# Substitutions in an antibody Fv against an AraC family ligand binding domain

A tryptophan on one of the target's strands lay at the heart of the site, touched by two heavy-chain loops of the starting antibody. The target was an AraC family ligand binding domain-containing protein from Alphaproteobacteria, possibly a single domain of it. All structures and binding effects described here were computed predictions, not measurements.

Target: MSAIRRVRSSERVFSQIGGPPGTITVSRDVSTKESQSFGVSVGLFENCDMEWTVLYDEYMYILEGTLSLETREGTFDLEPGDGIWLPDGTWMVYRAEFARAVIVVEPVNWREIHGYE

Starting Fv: VH: QVQLQQSGPGLVKPSQTLSLTCGISGDSVSNFIHAWNWLRQSPSRGLEWLGRTYYYSRWRNDYAVSMKSRITINPDTSRNQFSLQLNSVTPEDTAVYYCARSPGGQIFSTESDFSVWGRGTLVTVSS VL: QSVLTQPPSASGTPGQRVTISCSGSSSNIGVTDVNWYQQVPGKPPKLLIYYNDDRRSGVSDRFSGSKSGTSASLAISGLQSEDEADYYCEAWDTSTNSAVFGGGTKLTVL

Predicted structure:
């Protein structure tokens, strides 16, 4: 079936997915190619001030820098080592001068479910 | 299932305005997760993206730099459609015109995968 | 001319593997994802591959995409007569804030 696959940090390829203002770039470590359940990306947030409503369940874990998430339940400031759970349908504004995070989403095929294919 | 239905005249005289309409079924033009695009294809220029409209907090437009002075793309929420107007056409604007859906929203603004397409409309610019 | 560069044609015989290249720049393929489309005469393009190498649902696993630096490639294995079509690469260009396409590759199955 699927094989174990190590992702070396030096081999990651990042693609810009958003901006302006600022940028969000991601490397998709686990996608629909490997998984039928969750997806995993590493994200870089730079000078970011971006509004979004997630179409999936999301967990974020901060590796470097700081990320601020404005939500209807309040604003959450995240430092390295902090994690946050963001259920499907959560509205937020991502703010960062710089942050690097692990991003986990479920289901991995959320684009297909929401009609992108 | 989402479908796009194009309509508009196939013959336009030079210096006039090309006008096309794309109707949407199975989705809403105001759905914030999608963007609504016009493209065209000709033998000499290939596939070209012309621009898009989408709703995220407010209506937004992005137009190809080469088209900005002549193009307008407008949503019509009451009819669930969006339109293309291209002013001051020349024979170089002769092409098959397509409407297409892509990802929308601020965070995915650089994702341009066109997953749903209209059938295309041949527009000939000729006197 | 097209912003992304593709060979104008490619060919193969049934069962063979064929590749179609796509060359871009640091403002497009170098920084954003590559999409691939198949177009049969008289019909609109059909999305095959997005995110560089993800197959759209219902697309045969004979199709695969890859990206390295500012270049991308579409590979078709086990070539079949129904694969005869035009193929286009596409990416978002951040310097012009627009989608940009290759000139297309006409694939002939001999």
């Amino acid at each position: 079936m699927s094989a174990i696959r190590r992702v070396r940090s030096s081999e990651r390829v990042f693609s810009q997915i958003g901006g302006p203002p600022g940028t969000i770039t991601v490397s998709r470590d686990v996608s629909t190619k490997e998984s039928q359940s969750f997806g995993v990306s590493v994200g870089l947030f730079e000078n970011c001030d971006m509004e979004w409503t997630v179409l999936y369940d999301e967990y974020m874990y901060i590796l470097e820098g700081t990320l601020s998430l404005e939500t209807r339940e309040g604003t959450f400031d995240l430092e390295p080592g902090d994690g946050i759970w963001l259920p499907d349908g959560t509205w937020m504004v991502y703010r960062a001068e710089f942050a690097r995070a692990v991003i986990v989403v479920e289901p991995v095929n959320w684009r297909e479910i929401h009609g992108y294919e | 299932q989402v479908q796009l239905q194009q309509s508009g005249p196939g013959l336009v005289k030079p210096s006039q305005t090309l006008s096309l309409t794309c109707g949407i079924s199975g989705d809403s033009v105001s759905n914030f997760i999608h963007a609504w695009n016009w493209l065209r294809q000709s033998p000499s220029r290939g596939l070209e993206w012309l621009g898009r409209t989408y709703y995220y907090s407010r209506w937004r437009n992005d137009y190809a730099v080469s088209m900005k002075s002549r193009i307008t793309i407008n949503p019509d929420t009451s009819r669930n459609q969006f339109s293309l107007q291209l002013n001051s056409v020349t024979p170089e604007d002769t092409a098959v015109y397509y409407c297409a859906r892509s990802p929308g929203g601020q965070i995915f603004s650089t994702e341009s995968d066109f997953s749903v397409w209209g059938r295309g409309t041949l527009v000939t610019v000729s006197s | 001319q097209s912003v992304l560069t593709q060979p104008p044609s490619a060919s193969g015989t049934p069962g063979q593997r064929v590749t179609i290249s796509c060359s871009g720049s640091s403002s497009n393929i170098g920084v954003t994802d590559v999409n691939w489309y198949q177009q049969v005469p008289g019909k609109p393009p059909k999305l095959l591959i997005y995110y560089n190498d993800d197959r759209r649902s219902g697309v045969s696993d004979r199709f695969s995409g890859s990206k390295s630096g500012t270049s991308a490639s579409l590979a078709i294995s086990g070539l079949q007569s129904e694969d005869e079509a035009d193929y286009y690469c596409e990416a978002w260009d951040t310097s012009t804030n627009s989608a940009v396409f290759g000139g297309g590759t006409k694939l002939t199955v001999l």

Numbering runs sequentially along each chain. The tryptophan was target Trp52, contacted by heavy-chain Phe32, Ile107 and Phe108. Each mutant was built on the baseline, the best design up to that point, and compared with it.

## Heavy-chain G104V + light-chain V31Y

This mutant scored below the baseline. In CDR-H3, Val104 only grazed target Trp52 and Tyr116, as glycine had. In CDR-L1, Tyr31 kept valine's backbone hydrogen bond to target Gln16 and added packing on Gln16 and Thr25. However, heavy-chain Phe32 left target Trp52, and heavy-chain Glu111 lost its salt bridge to target Arg28. The added bulk may have unsettled the fit.

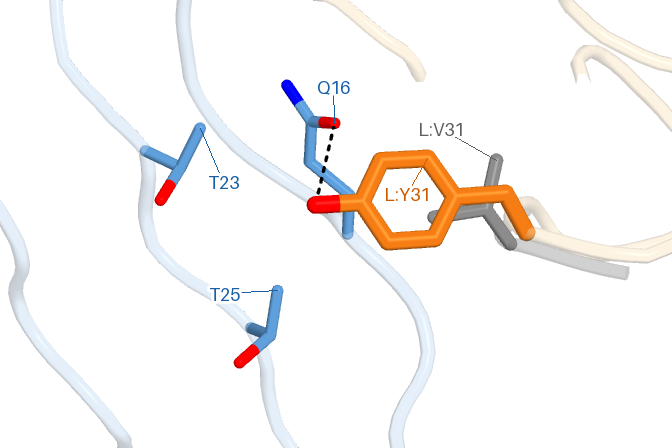
Light-chain V31Y beside target Gln16, Thr23 and Thr25, with the old side chain gray, the new one orange and target residues blue. Throughout, dashed lines are the polar contacts of just the one model drawn; the text counts only contacts that most of the models share.

## Heavy-chain R58S + I107F

The pair scored above the baseline and was carried forward. Position 58 in CDR-H2 made no lasting contact as either residue. In CDR-H3, Ile107 had packed on target Ile24, Trp52 and Tyr94. Phe107 gave up a backbone hydrogen bond to target Gly18 but extended the packing to Ile17 and Phe45. A phenyl ring plausibly filled this hydrophobic pocket better, although it was not tested alone.

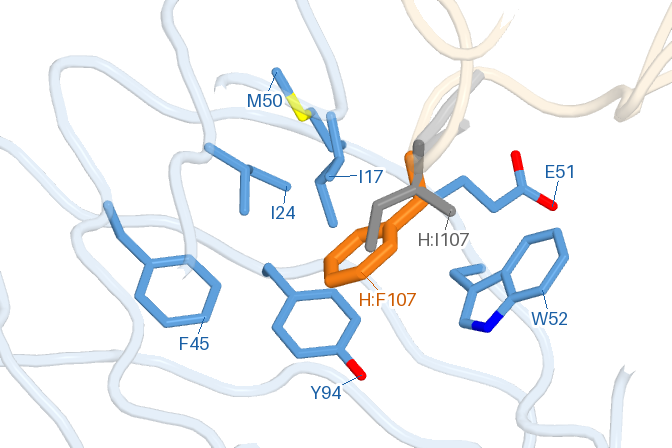
Heavy-chain I107F among target Ile17, Ile24, Phe45, Trp52 and Tyr94.

## Light-chain T32N + D33N

These CDR-L1 substitutions scored below the baseline. Position 32 stayed at the fringe of target Gln16. Asn33 preserved aspartate's hydrogen bond to target Ser15 but, being neutral, lost the salt bridge to Arg28. Heavy-chain Glu111 lost its bridge to that arginine too. Leaving the charge without these partners may have outweighed new hydrogen bonds from heavy-chain Gln106 to target Gly19 and Pro20.

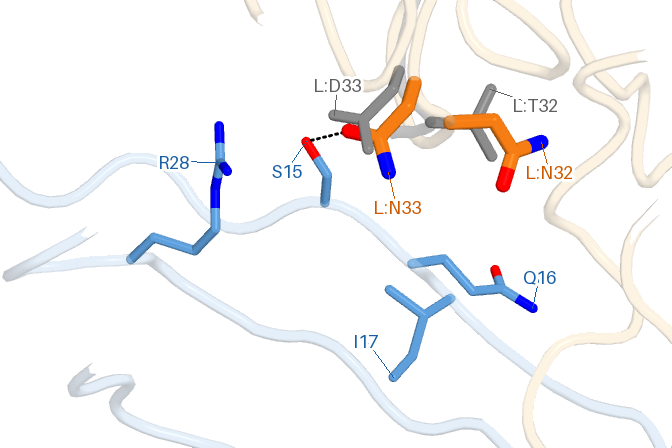
Light-chain T32N + D33N near target Ser15, Gln16 and Arg28.

## Heavy-chain G105I + F107W

The baseline scored above this mutant. Neither glycine nor isoleucine at 105 held a target contact. Trp107 lost phenylalanine's pocket packing and merely brushed target Trp52, while heavy-chain Thr110 lost a backbone hydrogen bond to target Ile17. The indole was probably too large, though replacing the flexible glycine could also have distorted CDR-H3.

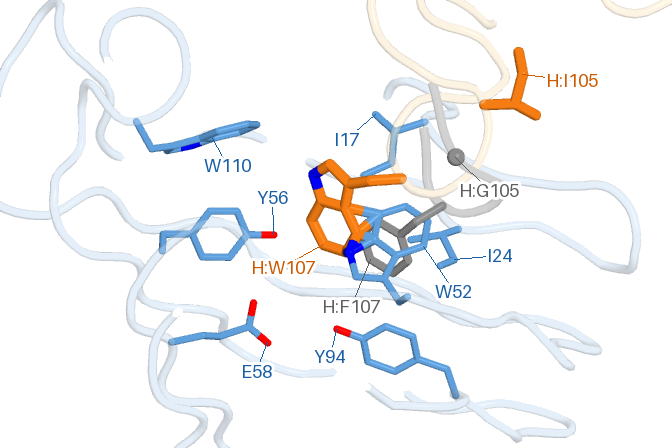
Heavy-chain G105I + F107W with target Ile17, Ile24, Trp52 and Tyr94.

## Heavy-chain F32Y + light-chain N97R

This mutant scored level with the baseline, which was retained. Tyr32 in CDR-H1 kept phenylalanine's packing on target Trp52 and Thr53 and added a hydrogen bond to the Thr53 backbone. Arg97 in CDR-L3 rested on target Pro20, which asparagine had hardly reached. The extra contacts brought no clear predicted gain.

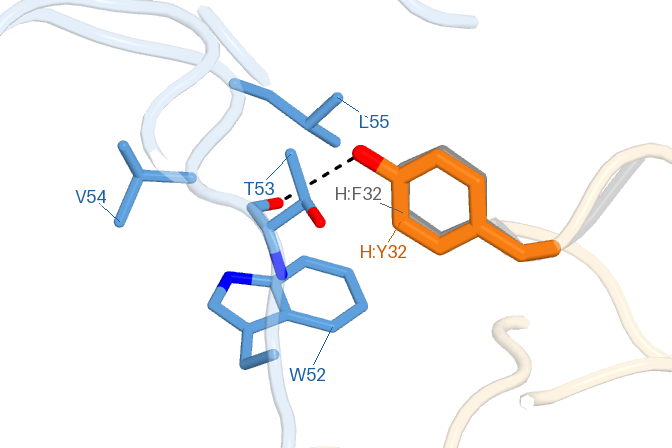
Heavy-chain F32Y against target Trp52 and Thr53.

## Heavy-chain Y56D + F107R

The result was roughly a tie, leaving the baseline in place. Tyr56 in CDR-H2 had packed on target Glu51 and Trp52 and hydrogen-bonded to their backbones. Asp56 lost this and brought a like charge near Glu51. Arg107 gave up target Ile17 and Phe45 but still packed on Ile24, Trp52 and Tyr94, presumably helped by its long aliphatic stem. Heavy-chain Gln106 gained a backbone bond to target Gly19, but the contacts did not fully explain the tolerance.

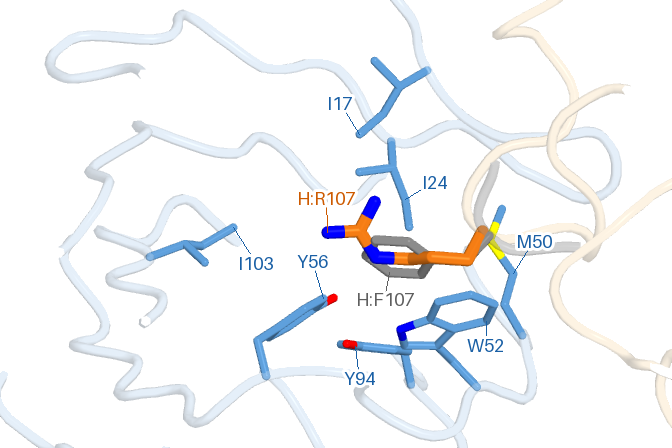
Heavy-chain F107R among target Ile17, Ile24, Trp52 and Tyr94.

## Heavy-chain Y56W + light-chain D54T

Scoring neither clearly above nor below the baseline, this pair was set aside. Heavy-chain Trp56 packed on and hydrogen-bonded to target Glu51 but lost tyrosine's contacts with Trp52. Thr54 in CDR-L2 gave up aspartate's salt bridge to target Lys33. Neither lost interaction appeared essential.

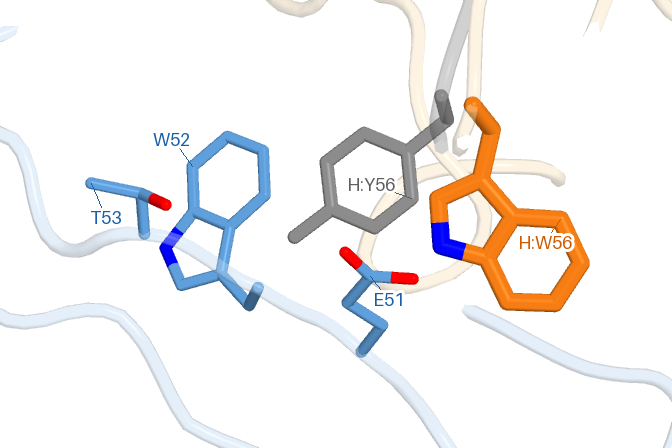
Heavy-chain Y56W beside target Glu51, Trp52 and Thr53.

## Heavy-chain G104R + F108M

Together these scored below the baseline. Arg104 packed on target Trp52, which glycine had only skimmed. Phe108 had lain against target Ile17, Trp52 and Trp110, whereas Met108 found no stable contact. Heavy-chain Ser109 and Thr110 also lost their backbone bonds to target Ile17. The ring may have anchored this stretch, but a large residue at 104 could equally have displaced it.

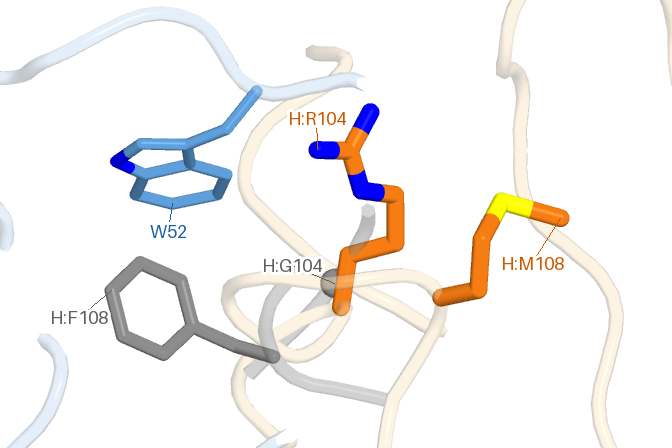
Heavy-chain G104R + F108M near target Trp52, with the old binder laid onto the new pose.

## Light-chain V31I + D33N

This combination scored above the baseline and replaced it. Ile31 kept valine's backbone bond to target Gln16. As before, Asn33 held target Ser15, and both it and heavy-chain Glu111 lost their bridges to target Arg28. This time, however, light-chain Asp54 picked up that arginine. The replacement bridge may explain the contrast with T32N + D33N, which also showed that D33N alone did not decide the outcome.

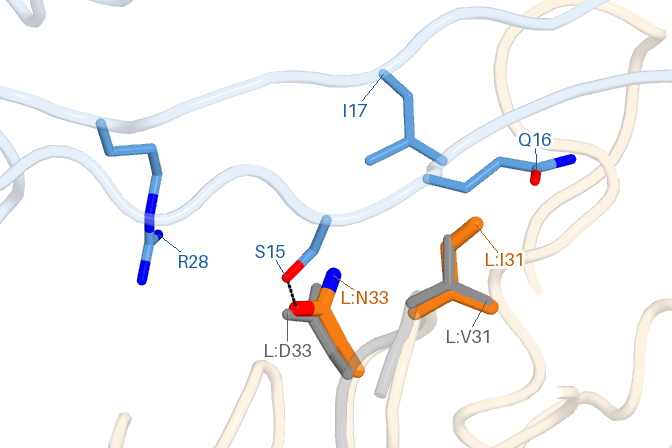
Light-chain V31I + D33N near target Ser15, Gln16 and Arg28.

## Heavy-chain H34F + Y56F

The mutant scored about even with the baseline and was not kept. Phe34 in CDR-H1 packed on target Gly115 and Tyr116, where histidine had made only glancing contact near the C-terminus. Phe56, lacking the hydroxyl, lost a hydrogen bond to the target Glu51 backbone but packed on Glu51 and Trp52. Position 56 again seemed permissive.

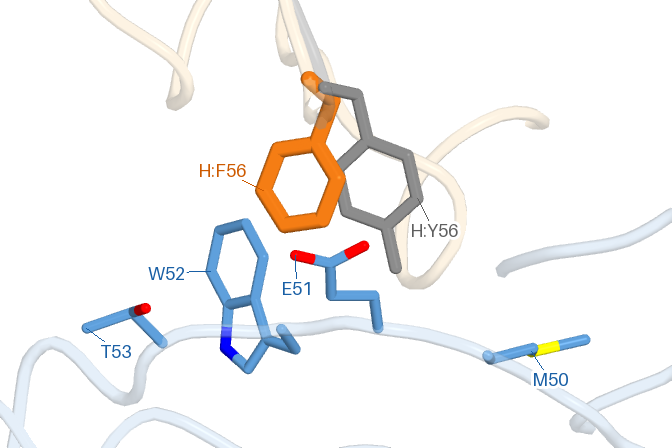
Heavy-chain Y56F beside target Glu51 and Trp52.

## Heavy-chain F108R + light-chain N52F

This mutant scored far below the baseline. Arg108 still packed on target Trp52 and Trp110 and gained a hydrogen bond to target Tyr56, but it lost Ile17 and sat close to the positive Arg111. Heavy-chain Phe107 also slipped off target Phe45. In CDR-L2, Phe52 traded asparagine's faint touch on target Ser15 for packing on Val13. Repulsion and poorer packing at 108 were the likelier causes, though the substitutions were not separated.

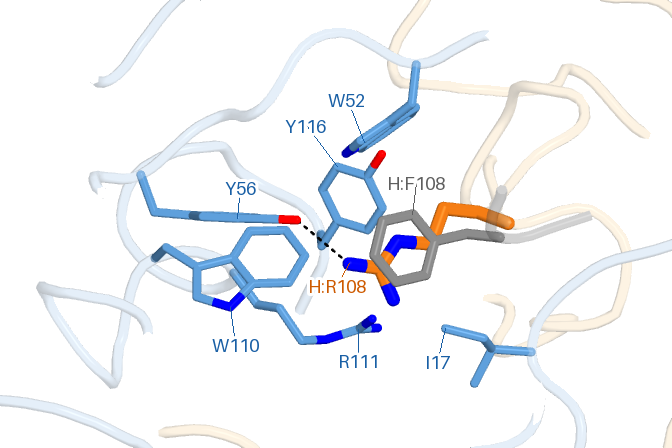
Heavy-chain F108R among target Ile17, Trp52, Tyr56, Trp110 and Arg111.

## Heavy-chain E111Q + D113N

Swapping these CDR-H3 acids for amides scored above the baseline, and both were carried forward. Gln111 kept glutamate's packing on target Ile17 but lost the salt bridge to target Arg111. Asn113 hydrogen-bonded to the backbone of target Tyr116, a residue aspartate had scarcely met. Light-chain Leu47 and Tyr50 gained contacts with target Glu117. Neutral amides may have been cheaper to bury and easier to place near that acidic tail.

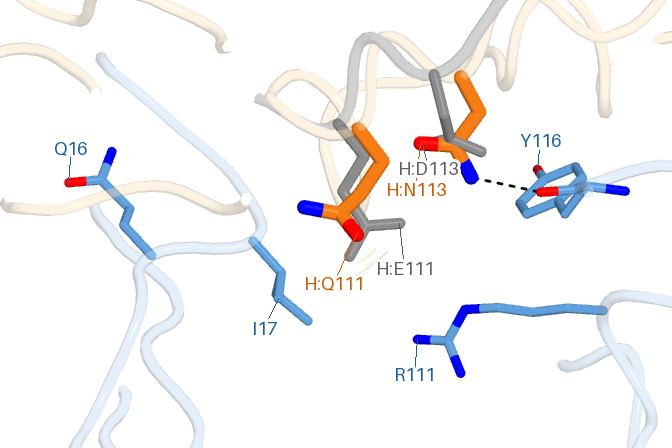
Heavy-chain E111Q + D113N with target Ile17, Arg111 and Tyr116.

## Heavy-chain S109Y + N113A

The pair scored far below the baseline. Tyr109 kept serine's hydrogen bond to target Gly19 and packed on Gly19 and Pro20, but both it and heavy-chain Thr110 lost backbone bonds to target Ile17. Ala113 could not replace asparagine's bond to target Tyr116. Heavy-chain Phe107 lost target Phe45 as well. CDR-H3 thus appeared loosened at several points, and either substitution could have contributed.

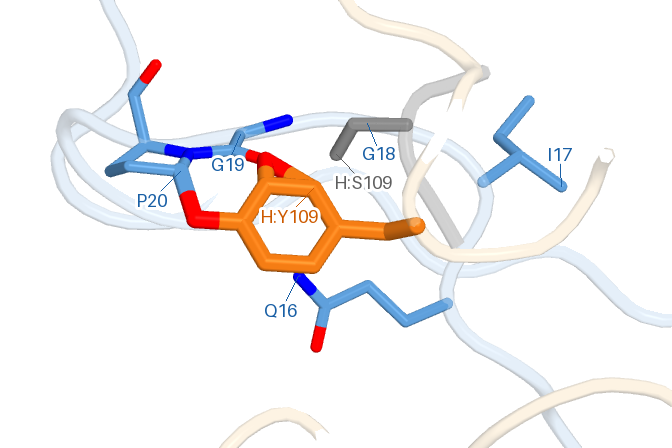
Heavy-chain S109Y along target Ile17, Gly18, Gly19 and Pro20.

## Heavy-chain F32M + light-chain D53N

This mutant scored on a par with the baseline, which stood. Met32 lost phenylalanine's packing on target Trp52 and Thr53. Asn53 in CDR-L2 still packed on target Lys33, with a hydrogen bond replacing aspartate's salt bridge. That exchange was conservative, but the contacts did not explain why losing the ring cost so little.

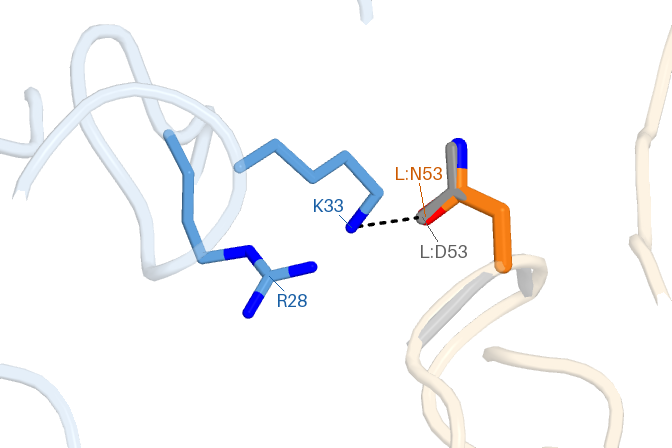
Light-chain D53N near target Arg28 and Lys33.

## The resulting design

The best design carried heavy-chain R58S + I107F + E111Q + D113N and light-chain V31I + D33N. It scored far above the starting Fv, and its interface was predicted with confidence.

Final Fv: VH: QVQLQQSGPGLVKPSQTLSLTCGISGDSVSNFIHAWNWLRQSPSRGLEWLGRTYYYSSWRNDYAVSMKSRITINPDTSRNQFSLQLNSVTPEDTAVYYCARSPGGQFFSTQSNFSVWGRGTLVTVSS VL: QSVLTQPPSASGTPGQRVTISCSGSSSNIGITNVNWYQQVPGKPPKLLIYYNDDRRSGVSDRFSGSKSGTSASLAISGLQSEDEADYYCEAWDTSTNSAVFGGGTKLTVL

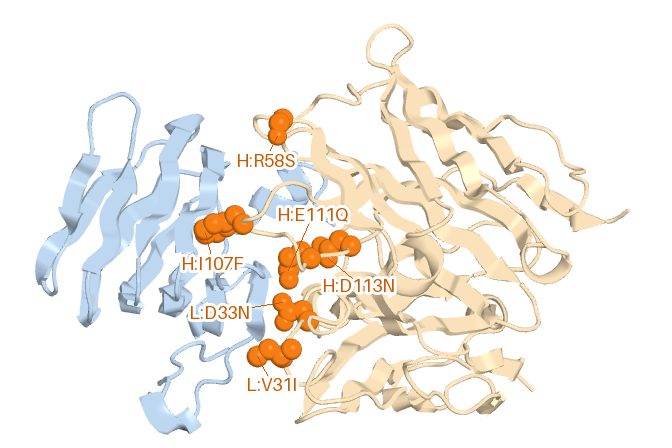
The final complex, with the target pale blue, the binder pale orange and the side chains that differ from the start as orange spheres.

## What the predictions favored

Since substitutions came in pairs, these preferences were inferences. CDR-H3 carried the core of the modelled interface, with heavy-chain Phe107 in the pocket lined by target Ile17, Ile24, Phe45, Trp52 and Tyr94, and Phe108 against Trp52 and Trp110. Small polar residues at heavy-chain 109 and 110 suited backbone pairing with target Ile17, and neutral amides were favored at 111 and 113.

On the light chain, the predictions favored an aliphatic residue at 31, a hydrogen-bonding side chain at 33 for target Ser15, and an acid within reach of target Arg28. Heavy-chain 32 and 56 accepted varied side chains.

The features to avoid, each seen only in lower-scoring mutants, were replacement of heavy-chain Gly104 or Gly105, tryptophan at 107, tyrosine at 109, alanine at 113, and loss of the ring at 108, especially for a positive charge beside target Arg111.